# Fitting a nanobody to an Asp23/Gls24 family protein

A surface that mixes hydrophobic side chains, charged groups and exposed backbone poses a chemical problem: a binder has to cover the nonpolar parts while compensating any polar groups it takes away from water. The site considered here, formed by helices, strands and loops of a bacterial Asp23/Gls24 family envelope stress response protein, presented such a mixture.

Target sequence: MSMDFIVSDQAIIQIIGDTLKEFEEIEGLGSDFAKEFIDIFDREEVKRGIKIKRENGKIFIDLLLRVYYLSEISKIAKTIRERVEENLEKLTNCKLEEINIYVIDVKDKSET

Starting nanobody (VHH): EVQLVESGGGLVQAGGSLRLSCVASGITLDGRLMAWYRQPPGNERDWVATILKDLTVYADSVKGRFTVSRDNAKNTLYLQMNSLEPEDTATYYCWDNFKNIWGQGTLVTVSS

A model of the two together, with the target as the first chain:
Amino acid sequence: MSMDFIVSDQAIIQIIGDTLKEFEEIEGLGSDFAKEFIDIFDREEVKRGIKIKRENGKIFIDLLLRVYYLSEISKIAKTIRERVEENLEKLTNCKLEEINIYVIDVKDKSET
Amino acid sequence: EVQLVESGGGLVQAGGSLRLSCVASGITLDGRLMAWYRQPPGNERDWVATILKDLTVYADSVKGRFTVSRDNAKNTLYLQMNSLEPEDTATYYCWDNFKNIWGQGTLVTVSS
Repeated sequence: MSMDFIVSDQAIIQIIGDTLKEFEEIEGLGSDFAKEFIDIFDREEVKRGIKIKRENGKIFIDLLLRVYYLSEISKIAKTIRERVEENLEKLTNCKLEEINIYVIDVKDKSET
Repeated sequence: EVQLVESGGGLVQAGGSLRLSCVASGITLDGRLMAWYRQPPGNERDWVATILKDLTVYADSVKGRFTVSRDNAKNTLYLQMNSLEPEDTATYYCWDNFKNIWGQGTLVTVSS
């Protein structure tokens, strides 16, 4: 069908990273210090802040985010899913089946 | 199976207090981003408060009157509501960011 069904994790990570720049609330991805998540994510996934799973041509993504302040997270998560899904489908022709957004830390803007 | 169950709602006079509980099963609440939301009758769901680790933030409408706390030994999230007003009448939900799970809700009615 399409020659672009083989999309690298690196391409997906790049698209997600660029998409997240649209959100002023997001300081970054991942953490060296997220010990409370090691039962769910391995060390590389926590450090990178992205977990990608592929099943039957469908993509499942978990994002570990750092934010500048706590707020109504469910609303931000909905918008992030919509934008990530749109960009992934446009640029890679892959269907995003599920995206989970986990806020793992708050980064004070005064430290930037 | 992961489940959140709210309780503690009821009828209270304006100026009164209530404490809501959200008991989790199938997950451990320690360290997770959790939130309280409320849905007034006939309206959309509104954000009330967020907790991550020991950090808390509140919507302006409840700041100074509501307090979120967590009891890790009981795997329970609390919402202490003081100085209740008729405008606080709503079904209150707890939310777990990590699993994107909502409880069934508990109704709070504040009468004048």

All structures were modelled, and all binding outcomes were predictions drawn from them rather than measurements. A script chose the substitutions, and each variant was made from and compared with the running best. Numbering runs sequentially along each chain and follows no antibody convention.

In the starting model, the binder's second complementarity-determining region (CDR2) covered target L70 and the stretch from V103 to V106. CDR1 reached target I73 and V103, while CDR3 lay against target I73, S74 and Y102 and hydrogen-bonded to strand backbone. Binder framework residues Y37 and W47 met target S71, E72 and S74.

## L52M

With L52M in CDR2, the nanobody was predicted to bind more weakly. Leucine had rested against target L70, V103, I104 and D105, whereas the variant could not be placed reliably. Methionine's greater flexibility may have been a cost, and leucine was retained.

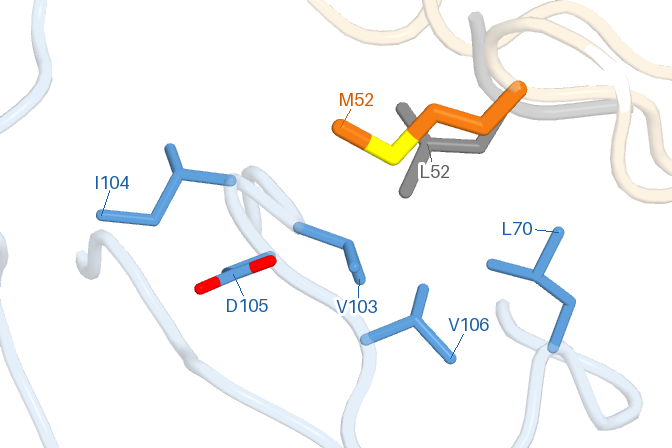
Binder L52M near target L70 and V103 to V106, with the old side chain gray, the new one orange and target residues blue. In every panel, a dashed line is a polar contact in that particular model; the text goes by what most predictions agree on, which may be fewer bonds.

## L52F and L55S

The CDR2 pair L52F and L55S was predicted to be neutral, leaving the running best unchanged. Phenylalanine kept target L70, I104 and D105 but exchanged V103 for V106. Binder position 55 gave up target V106 and only grazed L70, which binder L33 now also reached. Gains and losses may have cancelled.

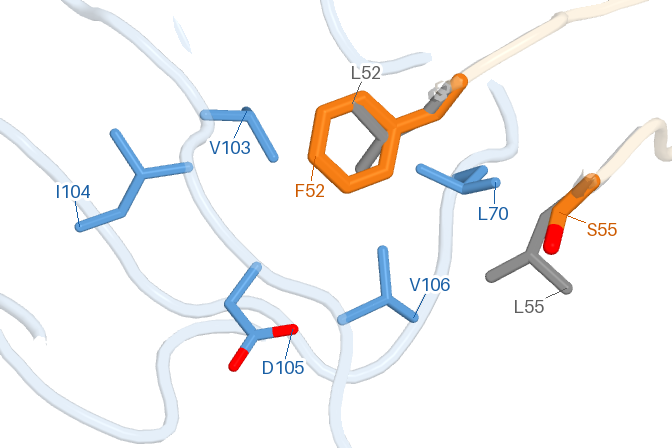
Binder L52F and L55S beside target L70 and V103 to V106.

## N100D

N100D in CDR3 was expected to help and was carried forward. The asparagine had no steady partner, but aspartate lay against target R81 and formed a salt bridge with it. Pairing a carboxylate with this positively charged helix residue probably explained the gain.

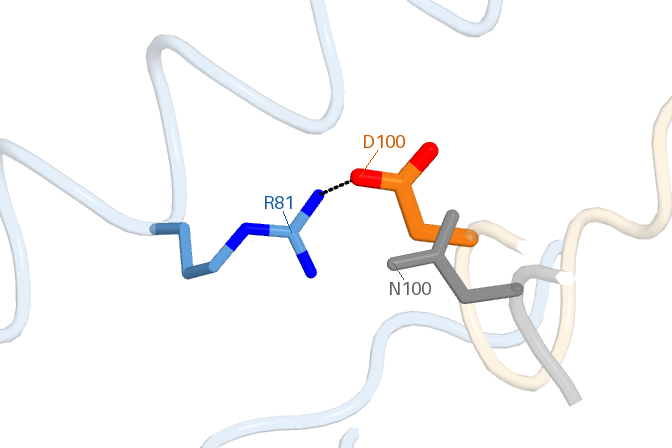
Binder N100D with target R81.

## D30S, L52W, K53L and F98V

With D30S, L52W, K53L and F98V, the modelled interface improved greatly, and this variant became the running best. In the preceding model, binder L52 had touched target L70, I104 and D105. Tryptophan, a broad ring system with an NH donor, also covered V103 and V106 and hydrogen-bonded to the V103 backbone. K53L traded a hydrogen bond to the target I104 backbone for packing against E36.

In CDR3, valine kept phenylalanine's contact with target Y102, added target N100, and made hydrogen bonds through its backbone to target R81 and the I101 backbone. Valine favors extended conformations, which may have suited pairing with a strand.

D30S removed a faint CDR1 contact with target E36. Binder D100 also lost its salt bridge, and binder N97 its bond to target V103. No substitution could be credited alone.

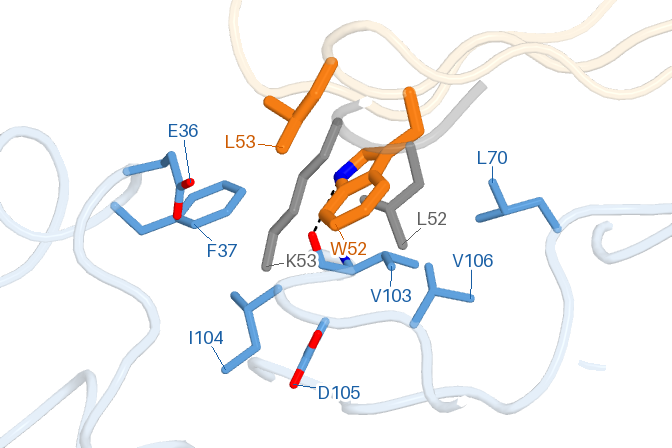
Binder L52W and K53L among target E36, F37, L70 and V103 to V106.

## W52R, L55K, W95N and V98Q

Combining W52R, L55K, W95N and V98Q was predicted to be strongly deleterious. The old side chains had covered target residues including L70, I73, Y102 and V103, and no dependable pose emerged without them. Charged and polar replacements plausibly suited this nonpolar surface poorly. None was kept.

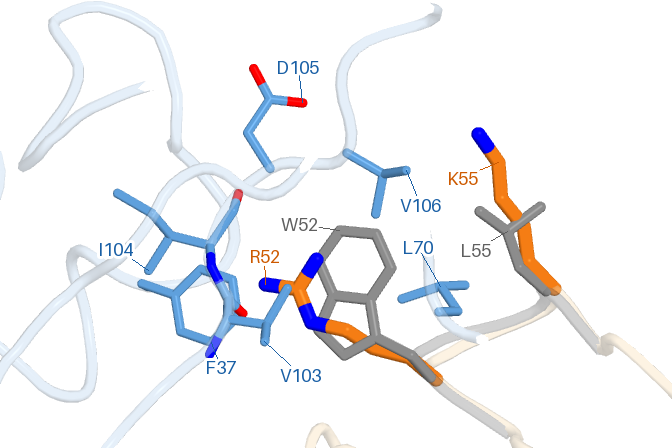
Binder W52R and L55K, laid onto the earlier pose, near target F37, L70 and V103 to V106.

## W52F, L55G, V57L and V98S

The modelled interaction became much weaker with W52F, L55G, V57L and V98S, so the running best stood. Binder W52, L55 and V57 had all touched target L70, and V98 had paired with the target strand. The new arrangement was uncertain, and disruption of either region could have been responsible.

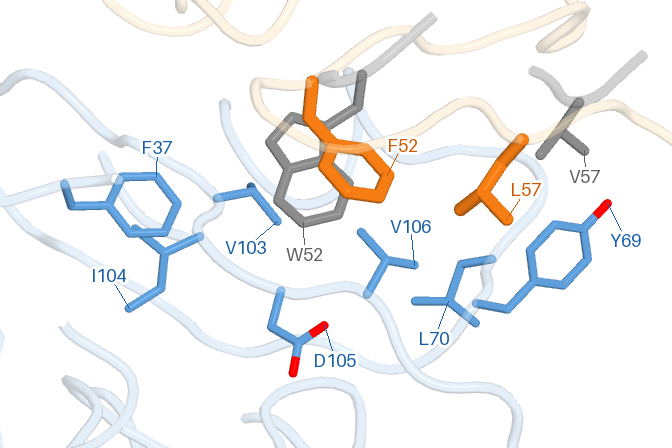
Binder W52F and V57L with target F37, Y69, L70 and V103 to V106.

## W52Y and D100R

W52Y with D100R was expected to hurt considerably and was discarded. The model gave no trustworthy new contacts. Tyrosine may have failed to reproduce tryptophan's coverage and its bond to target V103, while arginine, replacing an aspartate that had brushed target R81, may have introduced repulsion.

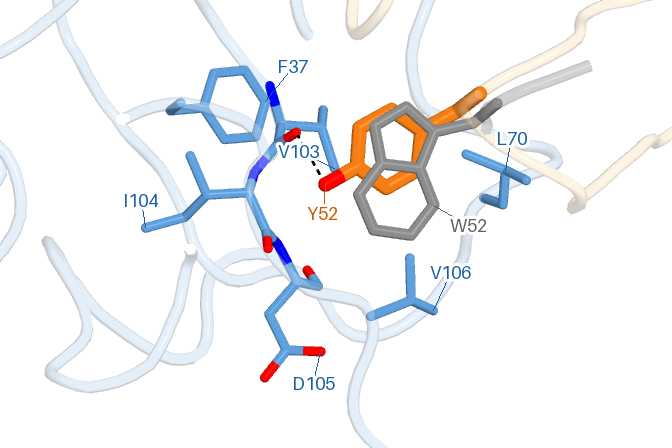
Binder W52Y near target F37, L70 and V103 to V106.

## K99Y and D100Q

A variant carrying K99Y and D100Q in CDR3 was predicted to bind far more weakly and was set aside. Binder K99 had formed a salt bridge with target E98. Tyrosine instead met target I40, and glutamine lay against target Y102 rather than skimming R81. Binder T50 lost its hydrogen bond to target L70, and binder L55 and W95 lost packing with target L70 and I73, respectively. The new contacts, including binder L33 with target L70, apparently did not compensate.

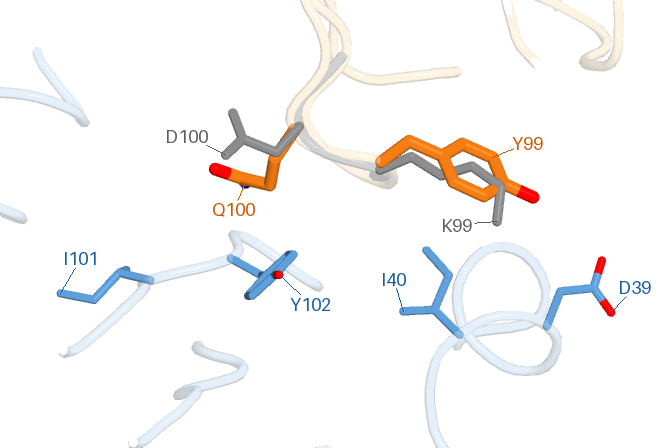
Binder K99Y and D100Q near target D39, I40, I101 and Y102, with the old binder laid onto the new pose.

## N97E and V98I

Under N97E and V98I, the modelled interface deteriorated sharply, and neither was retained. Both original residues had hydrogen-bonded to target R81 and I101, but the variant had no reliable placement. Burying a charge or crowding the strand with a larger side chain were possible causes.

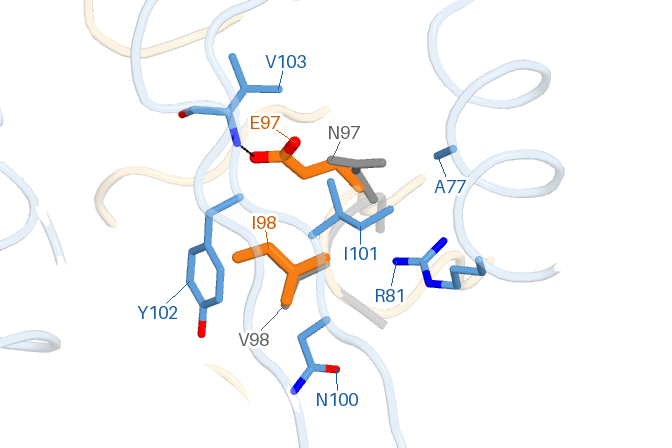
Binder N97E and V98I with target A77, R81 and N100 to V103.

## L55S and V98F

L55S and V98F together were predicted to be highly deleterious and were dropped. Binder L55 had touched target L70, and V98 had bonded to target I101; their replacements' contacts were unresolved. Since L55S had appeared in a neutral pair, and F98 had earlier lacked the strand bond, suspicion fell more on phenylalanine.

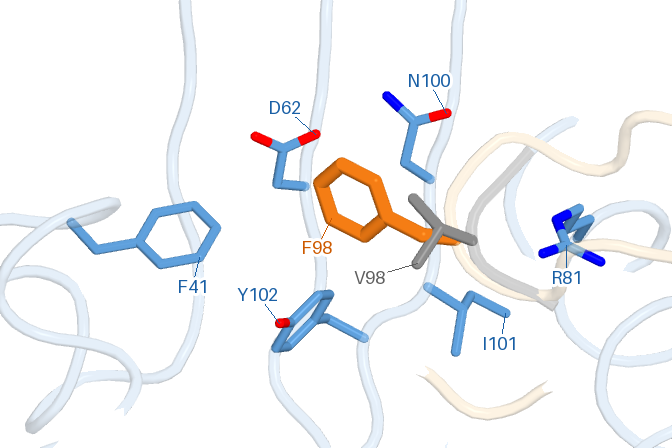
Binder V98F among target F41, D62, R81 and N100 to Y102.

## K99Y

K99Y alone made the modelled interaction much weaker, so lysine stayed. The salt bridge to target E98 gave way to packing against target N100. This isolated substitution suggested that an aromatic contact could not replace the charge pair, and that K99Y could have accounted for the earlier loss alongside D100Q.

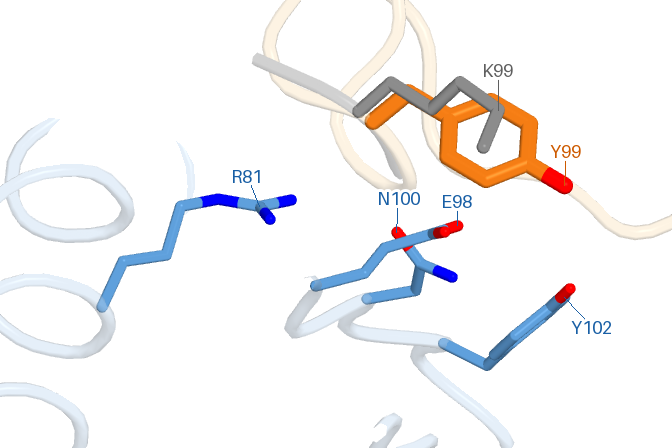
Binder K99Y beside target R81, E98, N100 and Y102.

## W52F, L55I, W95A and D100Y

Far weaker binding was predicted for W52F, L55I, W95A and D100Y, which were not adopted. The complex could not be modelled with confidence. Shrinking both tryptophans probably reduced coverage of target V103 to V106 and of helix residues I73 and S74, although the individual effects were inseparable.

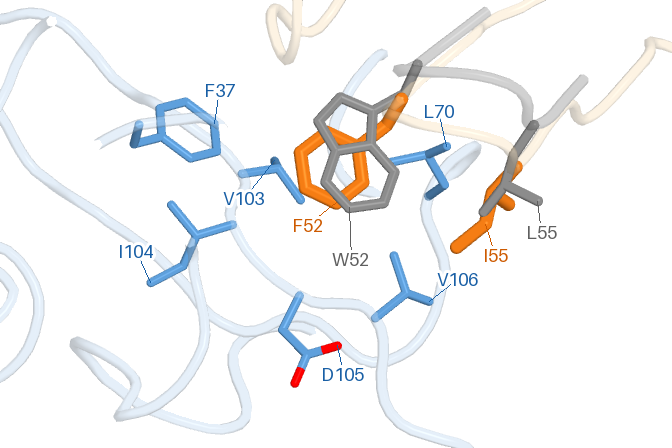
Binder W52F and L55I with target F37, L70 and V103 to V106.

## G31R, T50L, V98L and K99P

G31R, T50L, V98L and K99P were expected to hurt severely and were rejected. Binder G31 had hardly reached target F37, but T50, V98 and K99 had made polar bonds to target L70, I101 and E98, respectively. No convincing pose remained. Losing the hydroxyl and the charge may have mattered, as may proline's constraint on the backbone.

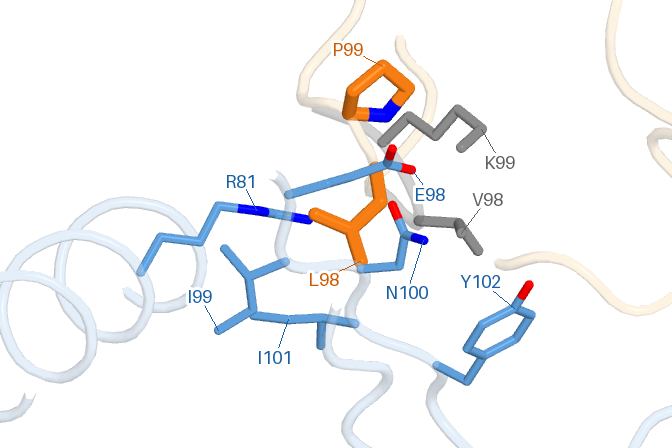
Binder V98L and K99P, laid onto the earlier pose, near target R81 and E98 to Y102.

## L33V, W52L, V98L and K99H

The modelled interface deteriorated markedly with L33V, W52L, V98L and K99H, leaving the running best in place. Binder L33 had contacted target I73 and V103. Although the new geometry was unclear, smaller residues at binder positions 33 and 52 may have left gaps, and mostly uncharged histidine was probably a poor partner for target E98.

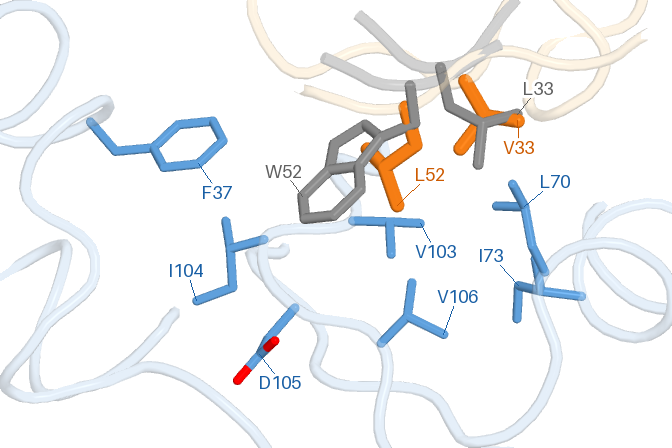
Binder W52L and L33V near target F37, L70, I73 and V103 to V106.

## W52F and V98N

With W52F and V98N, the nanobody was predicted to bind much more weakly, and both were discarded. Its position on the target was uncertain. Phenylalanine lacks tryptophan's donor for the target V103 backbone, and asparagine is more polar and less strand-favoring than valine, so either could have contributed.

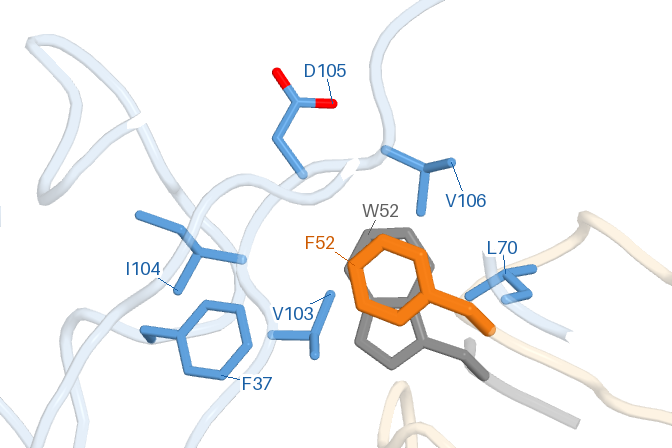
Binder W52F beside target F37, L70 and V103 to V106.

## L55I and N97M

L55I with N97M was predicted to be beneficial and became the running best. Isoleucine preserved leucine's contact with target L70. Methionine gave up asparagine's hydrogen bond to target I101, kept the backbone bond to R81, and settled against I73, A77 and V103. Filling this nonpolar space between helix and strand seemed the likelier source of the gain, though N97M was not tested alone. The same setting could explain why the variant containing N97E had fared poorly.

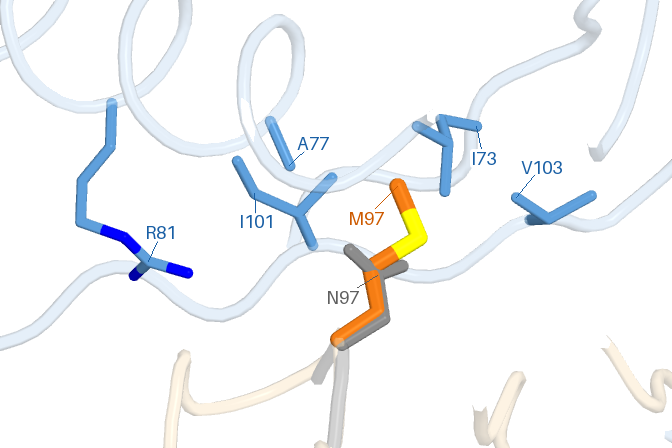
Binder N97M among target I73, A77, R81, I101 and V103.

## S30G, R32Y, V98D and D100E

S30G, R32Y, V98D and D100E greatly weakened the modelled interaction and were not kept. Binder S30, R32 and D100 had made only glancing contacts, whereas V98 had lain against target N100 and Y102. A charge replacing that valine was a plausible cause, but there was no reliable pose to confirm it.

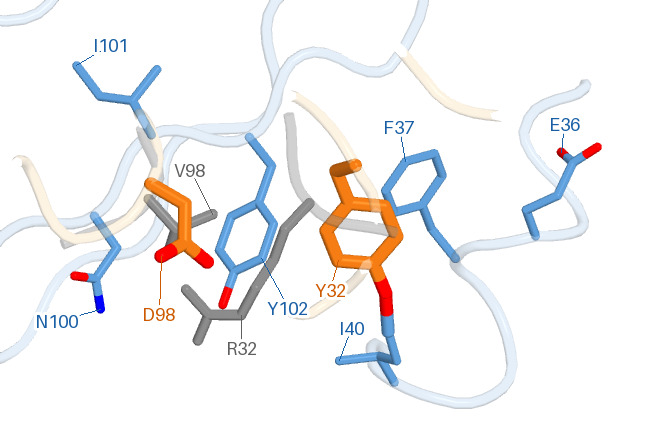
Binder V98D and R32Y near target E36, F37, I40 and N100 to Y102.

## What the target wants from a binder

The overall best carried D30S, L52W, K53L, L55I, N97M, F98V and N100D. It had a confidently modelled interface and was predicted to bind far more tightly than the starting design.

Final sequence: EVQLVESGGGLVQAGGSLRLSCVASGITLSGRLMAWYRQPPGNERDWVATIWLDITVYADSVKGRFTVSRDNAKNTLYLQMNSLEPEDTATYYCWDMVKDIWGQGTLVTVSS

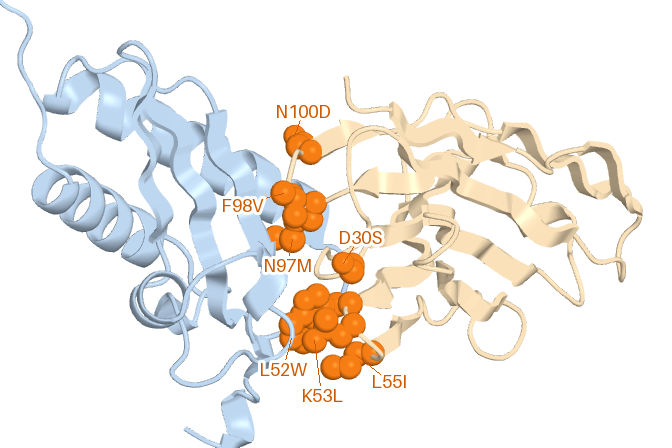
The whole final complex, with the target pale blue, the binder pale orange and side chains that differ from the start as orange spheres.

The predictions favored broad hydrophobic coverage supported by hydrogen bonds to the target's backbone. Tryptophan at binder position 52 supplied both, spanning target F37, L70 and V103 to V106, while binder T50, I55 and V57 surrounded target L70. Nonpolar side chains at binder positions 33, 95 and 97 together covered target I73, A77 and V103, with framework aromatics alongside at target S71, E72 and S74. In CDR3, the models favored a compact valine at 98, its backbone paired with target I101, and a positive lysine at 99 facing target E98. Aspartate at binder position 100 was predicted to help when introduced, although its salt bridge did not persist.

The clearest things to avoid, each predicted to hurt on its own, were tyrosine in place of binder K99 and methionine in place of the original L52. Every variant that replaced binder W52, W95 or V98 was also predicted to bind much more weakly. Those substitutions always came with others, so the predictions favored preserving these residues without establishing how much each contributed.